Substitutions in a nanobody against a gammaproteobacterial carrier protein

The target was a carrier domain-containing protein from Gammaproteobacteria.

Target sequence: MGLDAVEFIISIEKHYSITLPDEDLEGLAVVGNFVVYVANACEMQNGNEIEFEEVYETVKCFLYRDFNIPANEINLKSHFVNDLGMG

Starting nanobody, numbered sequentially along the chain: DVQLVESGGGLVNPGGSLRLSCAASGRTSRLFAAGWFRQAPGKEREFVVAIILYGGTEDAVSLEGRFTISRDNAKNTVYLQINSLRPEDTAVYYCASGRFVGNRRLRLPEDYDYWGQGTLVTVSS

A model of the two together, with the target as the first chain:
């Protein structure tokens, strides 16, 4: 996974106060997989029931804010590196 | 909580095909992985195939592409298509699903949180 993708994941971890184990990240480079896994981590680690859609909107917000990726170019099947250029 | 119900098992002739269904109900929006396992009489439960939300599938053993998993998110249902059935495919087939099954741990039954009751597939000789 590229440095931009790693930095993005760290920013999400900080935002939600969660930890995503490195061995799990290989399968999480697709937006939809990442969003579900983050929502589950919030509930499991912090007891915070957060809606899938809220996490998805946060992900899109951070991608635009930090990586200049417009929300209309992002969908649940987007690959952070291959589709969104986060190498 | 999540409940899984398998259906579609039965008696089939060798070389035949069968489609199993696994319907999920409850808090299904958090399910990350779904898989199929099977247990033949006198044997341990073994991994067949699994799927994650967005991405590829993983089939275990040398099943020669005879077992295909698919998903219908609108119906919260996972399917197992079994082709070119052989007598050694006779087993109880179990659907499983989990929230935190790691991408490299799809084969491990202990990582799946929810299990169905099983559906019997019998391939005649």
């Amino acid at each position: 996974m590229g440095l931009d993708a790693v930095e993005f994941i760290i920013s999400i971890e900080k935002h939600y106060s969660i930890t995503l184990p490195d061995e799990d990240l290989e399968g999480l480079a697709v937006v939809g997989n990442f969003v579900v896994y983050v929502a589950n981590a919030c509930e499991m680690q912090n007891g915070n029931e957060i809606e899938f859609e809220e996490v998805y909107e946060t992900v899109k917000c951070f991608l635009y804010r930090d990586f200049n990726i417009p929300a209309n170019e992002i969908n649940l099947k987007s690959h952070f590196v291959n589709d969104l250029g986060m190498g | 909580d999540v409940q899984l119900v398998e259906s579609g098992g039965g008696l089939v002739n060798p070389g035949g095909s069968l489609r199993l269904s696994c319907a999920a109900s409850g808090r299904t929006s958090r399910l990350f992985a779904a898989g199929w396992f099977r247990q033949a009489p006198g044997k341990e439960r073994e991994f067949v195939v699994a799927i994650i939300l967005y991405g590829g599938t993983e089939d275990a053993v040398s099943l020669e592409g005879r077992f295909t998993i698919s998903r219908d998110n609108a119906k919260n249902t996972v399917y197992l298509q079994i082709n070119s059935l052989r007598p050694e495919d006779t087993a109880v087939y179990y659907c499983a699903s989990g929230r935190f099954v790691g991408n490299r741990r799809l084969r491990l039954p202990e990582d799946y949180d929810y299990w169905g009751q099983g559906t019997l597939v019998t391939v005649s000789s």

All structures and changes in binding described here were predicted by computation, and none was confirmed by measurement.

1. The first candidate carried F32L in the binder's CDR1, where F32 lay against target L28, N33 and Y37. It was a better predicted binder than the starting design and became the reference, the design to build on and compare against. L32 touched target N33 and V36, binder I52 reached N33, and binder R105 formed a salt bridge with target D24. Binder L53 drew back from target V36, and binder Y54 from V30 and K77. The smaller leucine may have let the loops settle differently around N33.

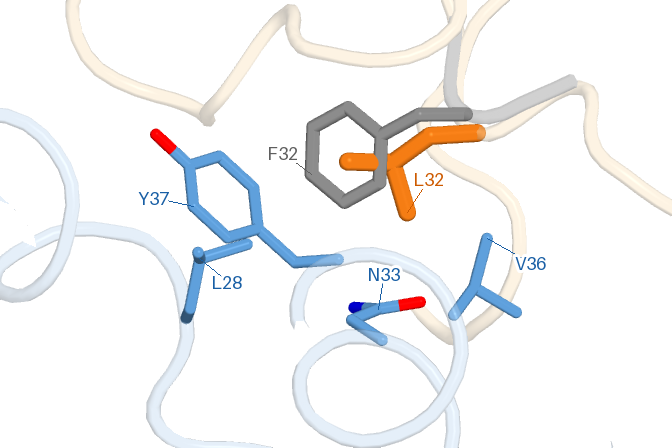
F32L beside target L28, N33, V36 and Y37, with the old side chain gray, the new one orange and target residues blue. Only one of the repeated predictions is pictured each time, with dashes for its possible hydrogen bonds; the description keeps to bonds found in a majority of the models.

2. I52L+Y54F+R104L changed CDR2 and CDR3. Binder I52 had touched target N33, Y54 had rested on G32, N33 and L76, and R104 had paired with E26. This candidate scored far above the reference and replaced it. L52 and F54 kept their predecessors' contacts, and F54 added target F52. L104 lay against target D24, G27 and L28, with a backbone hydrogen bond to D24. Elsewhere, binder G55 bonded to target N33, L32 reached Y37 and V101 met N40, while F100 lost its packing. Better burial of nonpolar surface probably helped, though the substitutions' shares could not be separated.

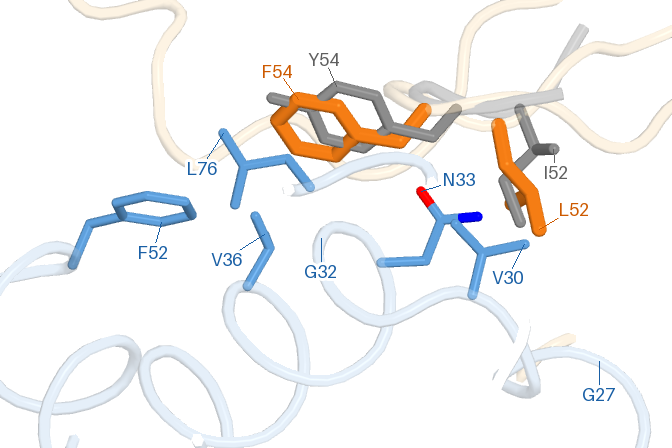
Y54F and I52L near target G32, N33, V36, F52 and L76.

3. In L32F+L52G+N103G, the outgoing binder L32 had contacted target N33, V36 and Y37, L52 had touched N33, and N103 had made a backbone hydrogen bond to D24. The result was a far poorer predicted binder, with no reliable placement on the target. Removing the side chain at 52 may have left a gap beside N33, but that change was not isolated.

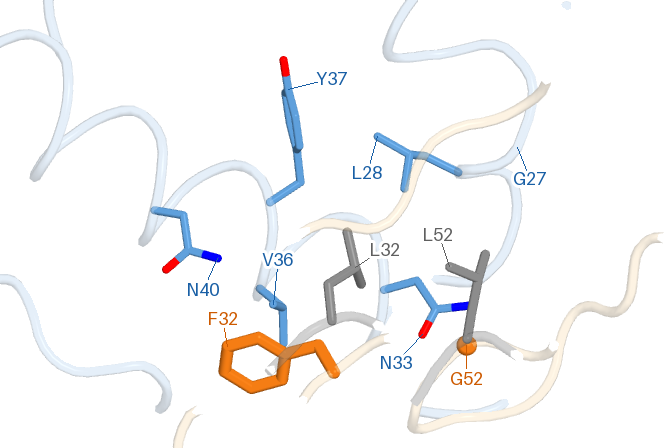
L32F and L52G with target L28, N33, V36 and Y37.

4. L32G+L53I+F54L+N103Y again altered binder L32 and N103, along with L53, which grazed target N33 and V36, and F54, which covered G32, N33, F52 and L76. It scored far below the reference, and its binding mode was uncertain. Shrinking both L32 and F54 plausibly removed too much packing around the target helix bearing N33.

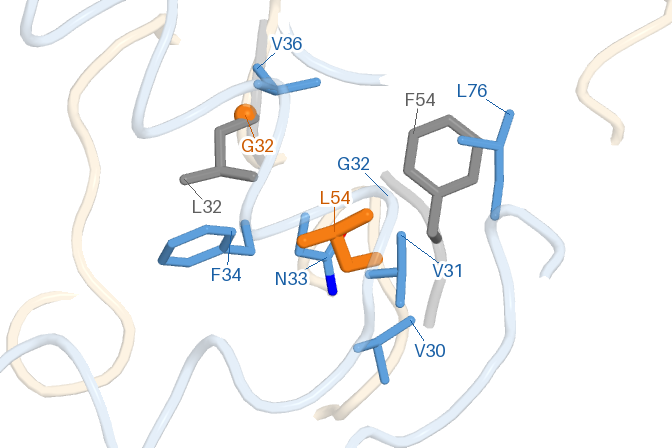
F54L and L32G overlaid on the reference pose, near target G32, N33, V36 and L76.

5. L52H alone replaced the binder leucine resting on target N33. Predicted binding was far poorer, and no dependable complex emerged. A rigid, polar ring may fit badly in the space that leucine occupied.

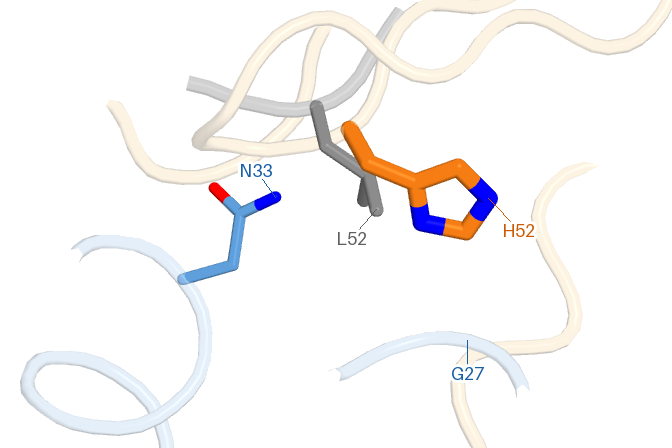
L52H overlaid on the reference pose, beside target G27 and N33.

6. S29T added a methyl group to a CDR1 serine that only brushed target V36. The candidate scored about level with the reference and was not kept. T29 was just as peripheral, which probably explained the lack of effect.

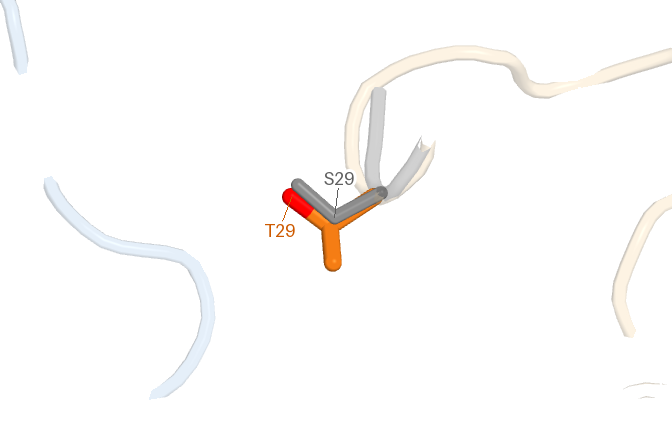
S29T, with no target residue close enough to be drawn.

7. R30A+L53Q+F100G+N103G spanned all three binder loops. R30 had packed against target A39 and N40, hydrogen-bonded to N40 and the I50 backbone, and paired with E43. Binder L53 and F100 had made only glancing contact, and N103 had bonded to target D24. This was a better predicted binder and became the reference. A30 retained just the backbone hydrogen bond to N40, Q53 gained one to N33, and both glycines stayed at the margin. Binder F54 added target V36, while L104 stopped packing against D24. The arginine's contacts were evidently dispensable in this combination, but no single substitution could be credited with the gain.

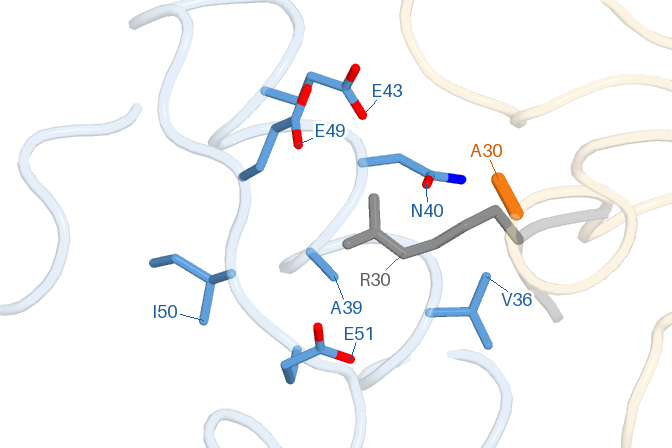
R30A near target A39, N40, E43 and I50.

8. G103R placed a long, positive side chain where the binder's glycine had skimmed target D24. It scored below the reference. R103 made a backbone hydrogen bond to D24 but no salt bridge, so it may have given up glycine's flexibility for little return.

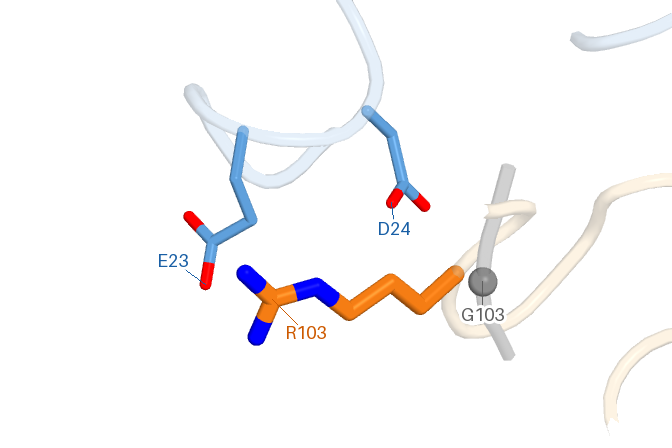
G103R beside target E23 and D24.

9. With L52Q, an amide replaced the binder leucine lying against target N33. The candidate was a far poorer predicted binder. Q52 still packed there and hydrogen-bonded to N33 and the target G27 backbone, but binder L104 lost its bond to D24. The new bonds may not have repaid the cost of taking a polar group out of water.

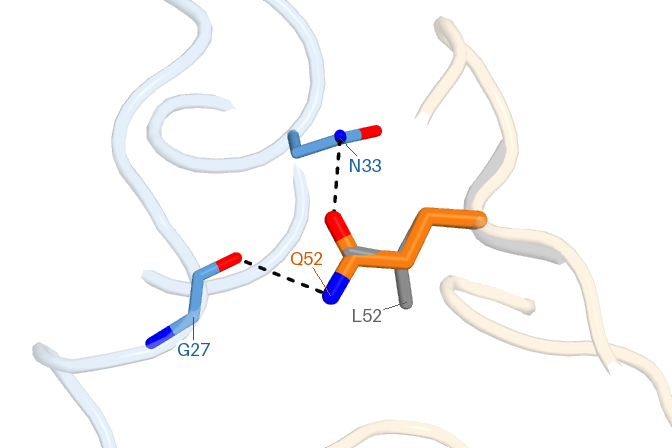
L52Q with target G27 and N33.

10. R27K+L32G+L52T+G103S changed binder R27, which paired with target E43, L32 and L52, which both met N33, and G103 near D24. It scored far below the reference and could not be placed with confidence. Loss of both leucines was a likely cause, although the other substitutions may have contributed.

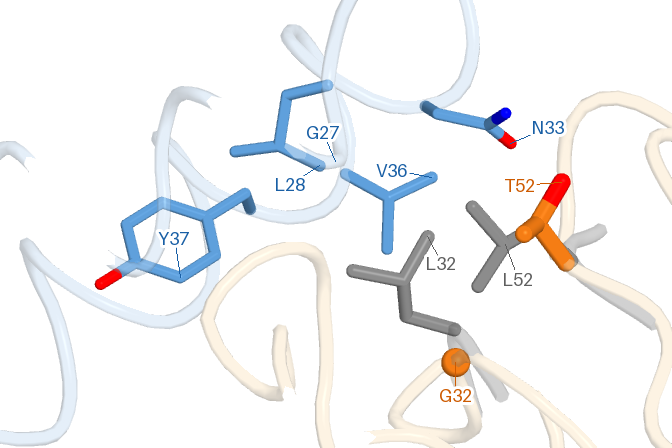
L32G and L52T overlaid on the reference pose, near target N33, V36 and Y37.

11. Before Q53R+F54W+L104I, binder Q53 had bonded to target N33, F54 had filled the patch around G32, F52 and L76, and L104 had engaged D24, G27 and L28. A far poorer predicted binder resulted, without a trustworthy bound structure. Tryptophan may have been too large, or isoleucine wrongly branched, but the causes were not separable.

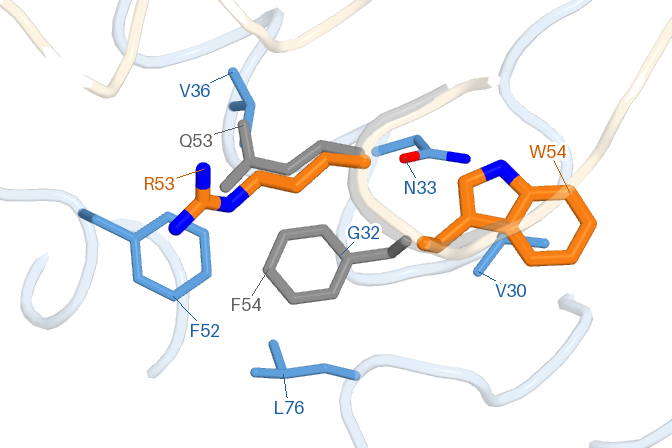
F54W and Q53R overlaid on the reference pose, near target G32, N33, F52 and L76.

12. R27Y+G100D+V101L replaced binder R27, the partner of target E43, the marginal G100, and V101, which by then lay against target Y37, N40, A41 and M44. This candidate scored far below the reference. Y27 held no steady contact, D100 met M44, and L101 only grazed D24 and L28, while binder L104 lost its D24 bond and L28 packing. CDR3 appeared to have shifted, putting a charge against nonpolar surface that valine had covered.

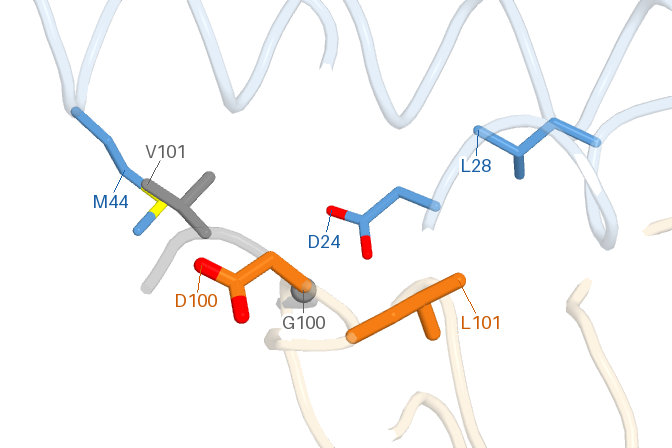
V101L and G100D with target D24, L28 and M44, the earlier binder overlaid on the new pose.

13. G100I+V101F+G103A enlarged the same binder valine and the CDR3 glycines that had brushed target D24. Predicted binding was poorer. F101 touched target N40 and M44 but no longer Y37 or A41, and I100 merely skimmed Y37. Binder A103 and R99 gained hydrogen bonds to D24 and N40 respectively, while R27 lost its salt bridge. The ring possibly fitted this helix face less closely than valine.

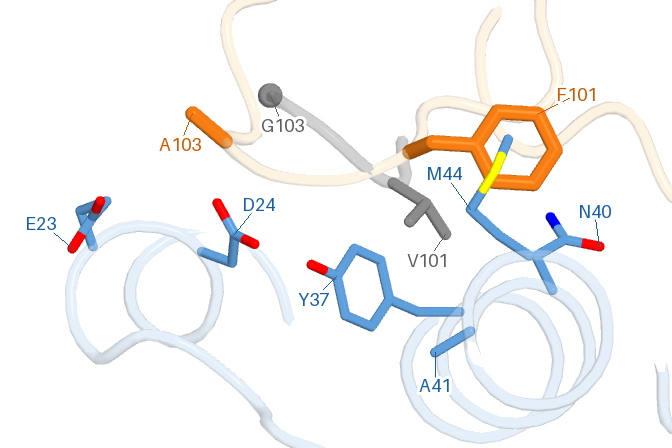
V101F and G103A near target D24, Y37, N40, A41 and M44.

14. R27H+A30H+F54T altered the binder residues that paired with target E43, bonded to N40 and covered the G32 to L76 patch, respectively. It scored far below the reference, leaving the complex unresolved. Threonine probably could not replace the phenyl ring's broad surface, though either histidine could also have hurt.

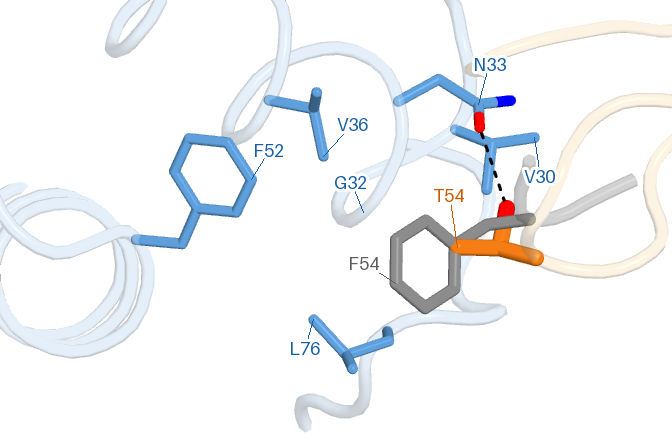
F54T with target G32, N33, V36, F52 and L76.

15. In A30S+L32F+V101T, binder A30 had bonded to target N40, while L32 and V101 had lain along the helix from N33 to M44. The candidate was a far poorer predicted binder. S30 kept the backbone bond and F32 added target L28, but T101 lost Y37 and A41, and binder Q53 and L104 lost their backbone hydrogen bonds. Crowding at 32, polarity at 101, or both may have been responsible.

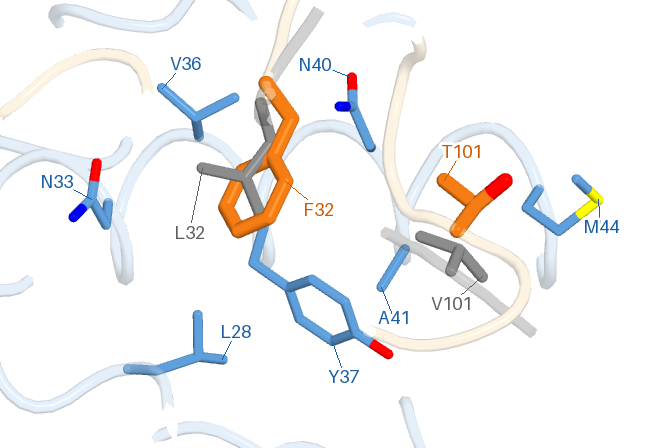
L32F and V101T along target L28, N33, Y37, N40, A41 and M44.

16. L52I restored the binder's original residue where leucine touched target N33. It scored far below the reference and had no convincing placement. Isoleucine had been accommodated in the earliest designs, so its branching near the backbone may have become more costly once the surrounding residues changed.

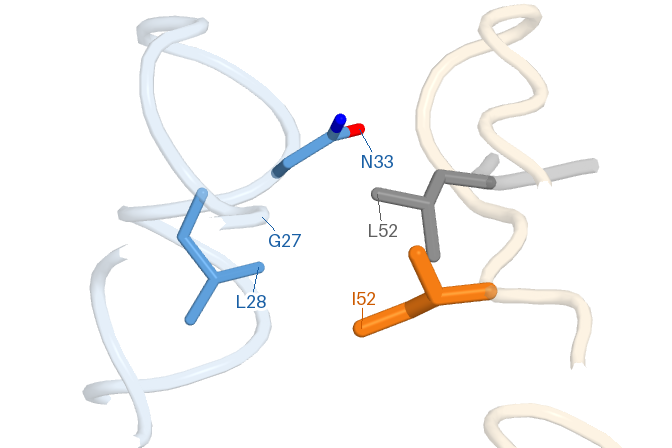
L52I beside target G27, L28 and N33.

17. F54M+R99K+G100A+G103D replaced binder F54 on its patch by target F52 and L76, the glycines near D24, and R99, which engaged N40 and M44 and paired with E43. Predicted binding was far poorer, and the orientation was uncertain. Losing the ring or bringing an acid near D24 could have mattered, but there were no reliable contacts to settle it.

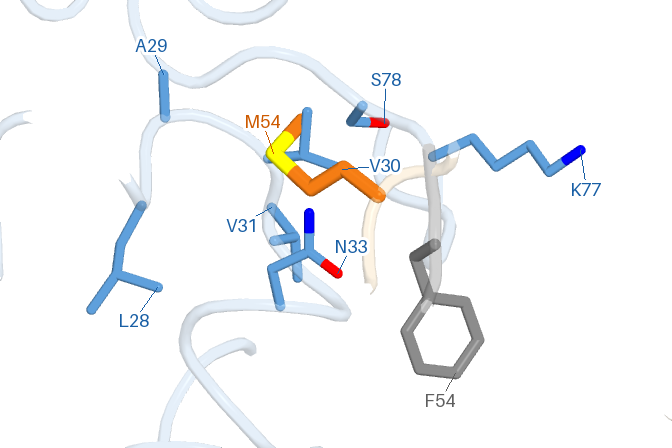
F54M overlaid on the reference pose, near target V30, N33 and K77.

The best design was candidate 7, a far better predicted binder than the start, with a confidently modelled interface. It carried R30A+F32L+I52L+L53Q+Y54F+F100G+N103G+R104L.

Final sequence: DVQLVESGGGLVNPGGSLRLSCAASGRTSALLAAGWFRQAPGKEREFVVAILQFGGTEDAVSLEGRFTISRDNAKNTVYLQINSLRPEDTAVYYCASGRGVGGLRLRLPEDYDYWGQGTLVTVSS

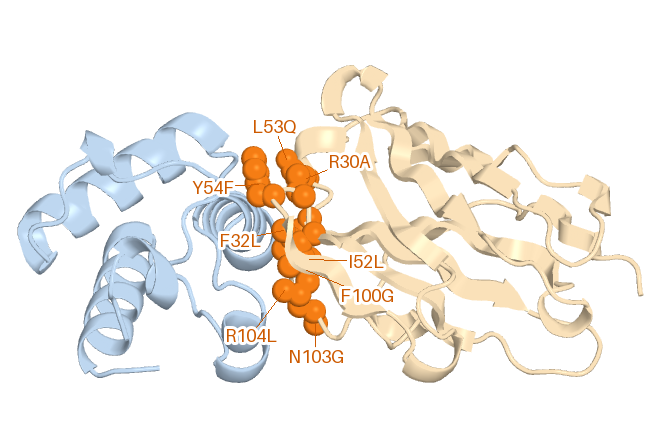
The whole final complex, with the target pale blue, the binder pale orange and side chains that differ from the start as orange spheres.

The predictions favored closely fitted nonpolar side chains and backbone hydrogen bonds around target N33. The clearest evidence was for leucine at binder positions 32 and 52: in single substitutions it beat phenylalanine at 32, and histidine, glutamine and isoleucine at 52. Binder residues 53 to 55 made backbone hydrogen bonds to N33. On the weaker evidence of combined substitutions, the target preferred binder F54 against G32, V36, F52 and L76, a compact V101 against Y37, N40, A41 and M44, and L104 against G27 and L28. Binder R27 and R99 supplied salt bridges to target E43, though neither was tested alone, and small residues sufficed at binder positions 30, 100 and 103. The predictions argued against polar or beta-branched residues at 52, arginine at 103 and, less certainly, resizing 54 or 101. Additional hydrogen bonds did not by themselves make a better predicted binder.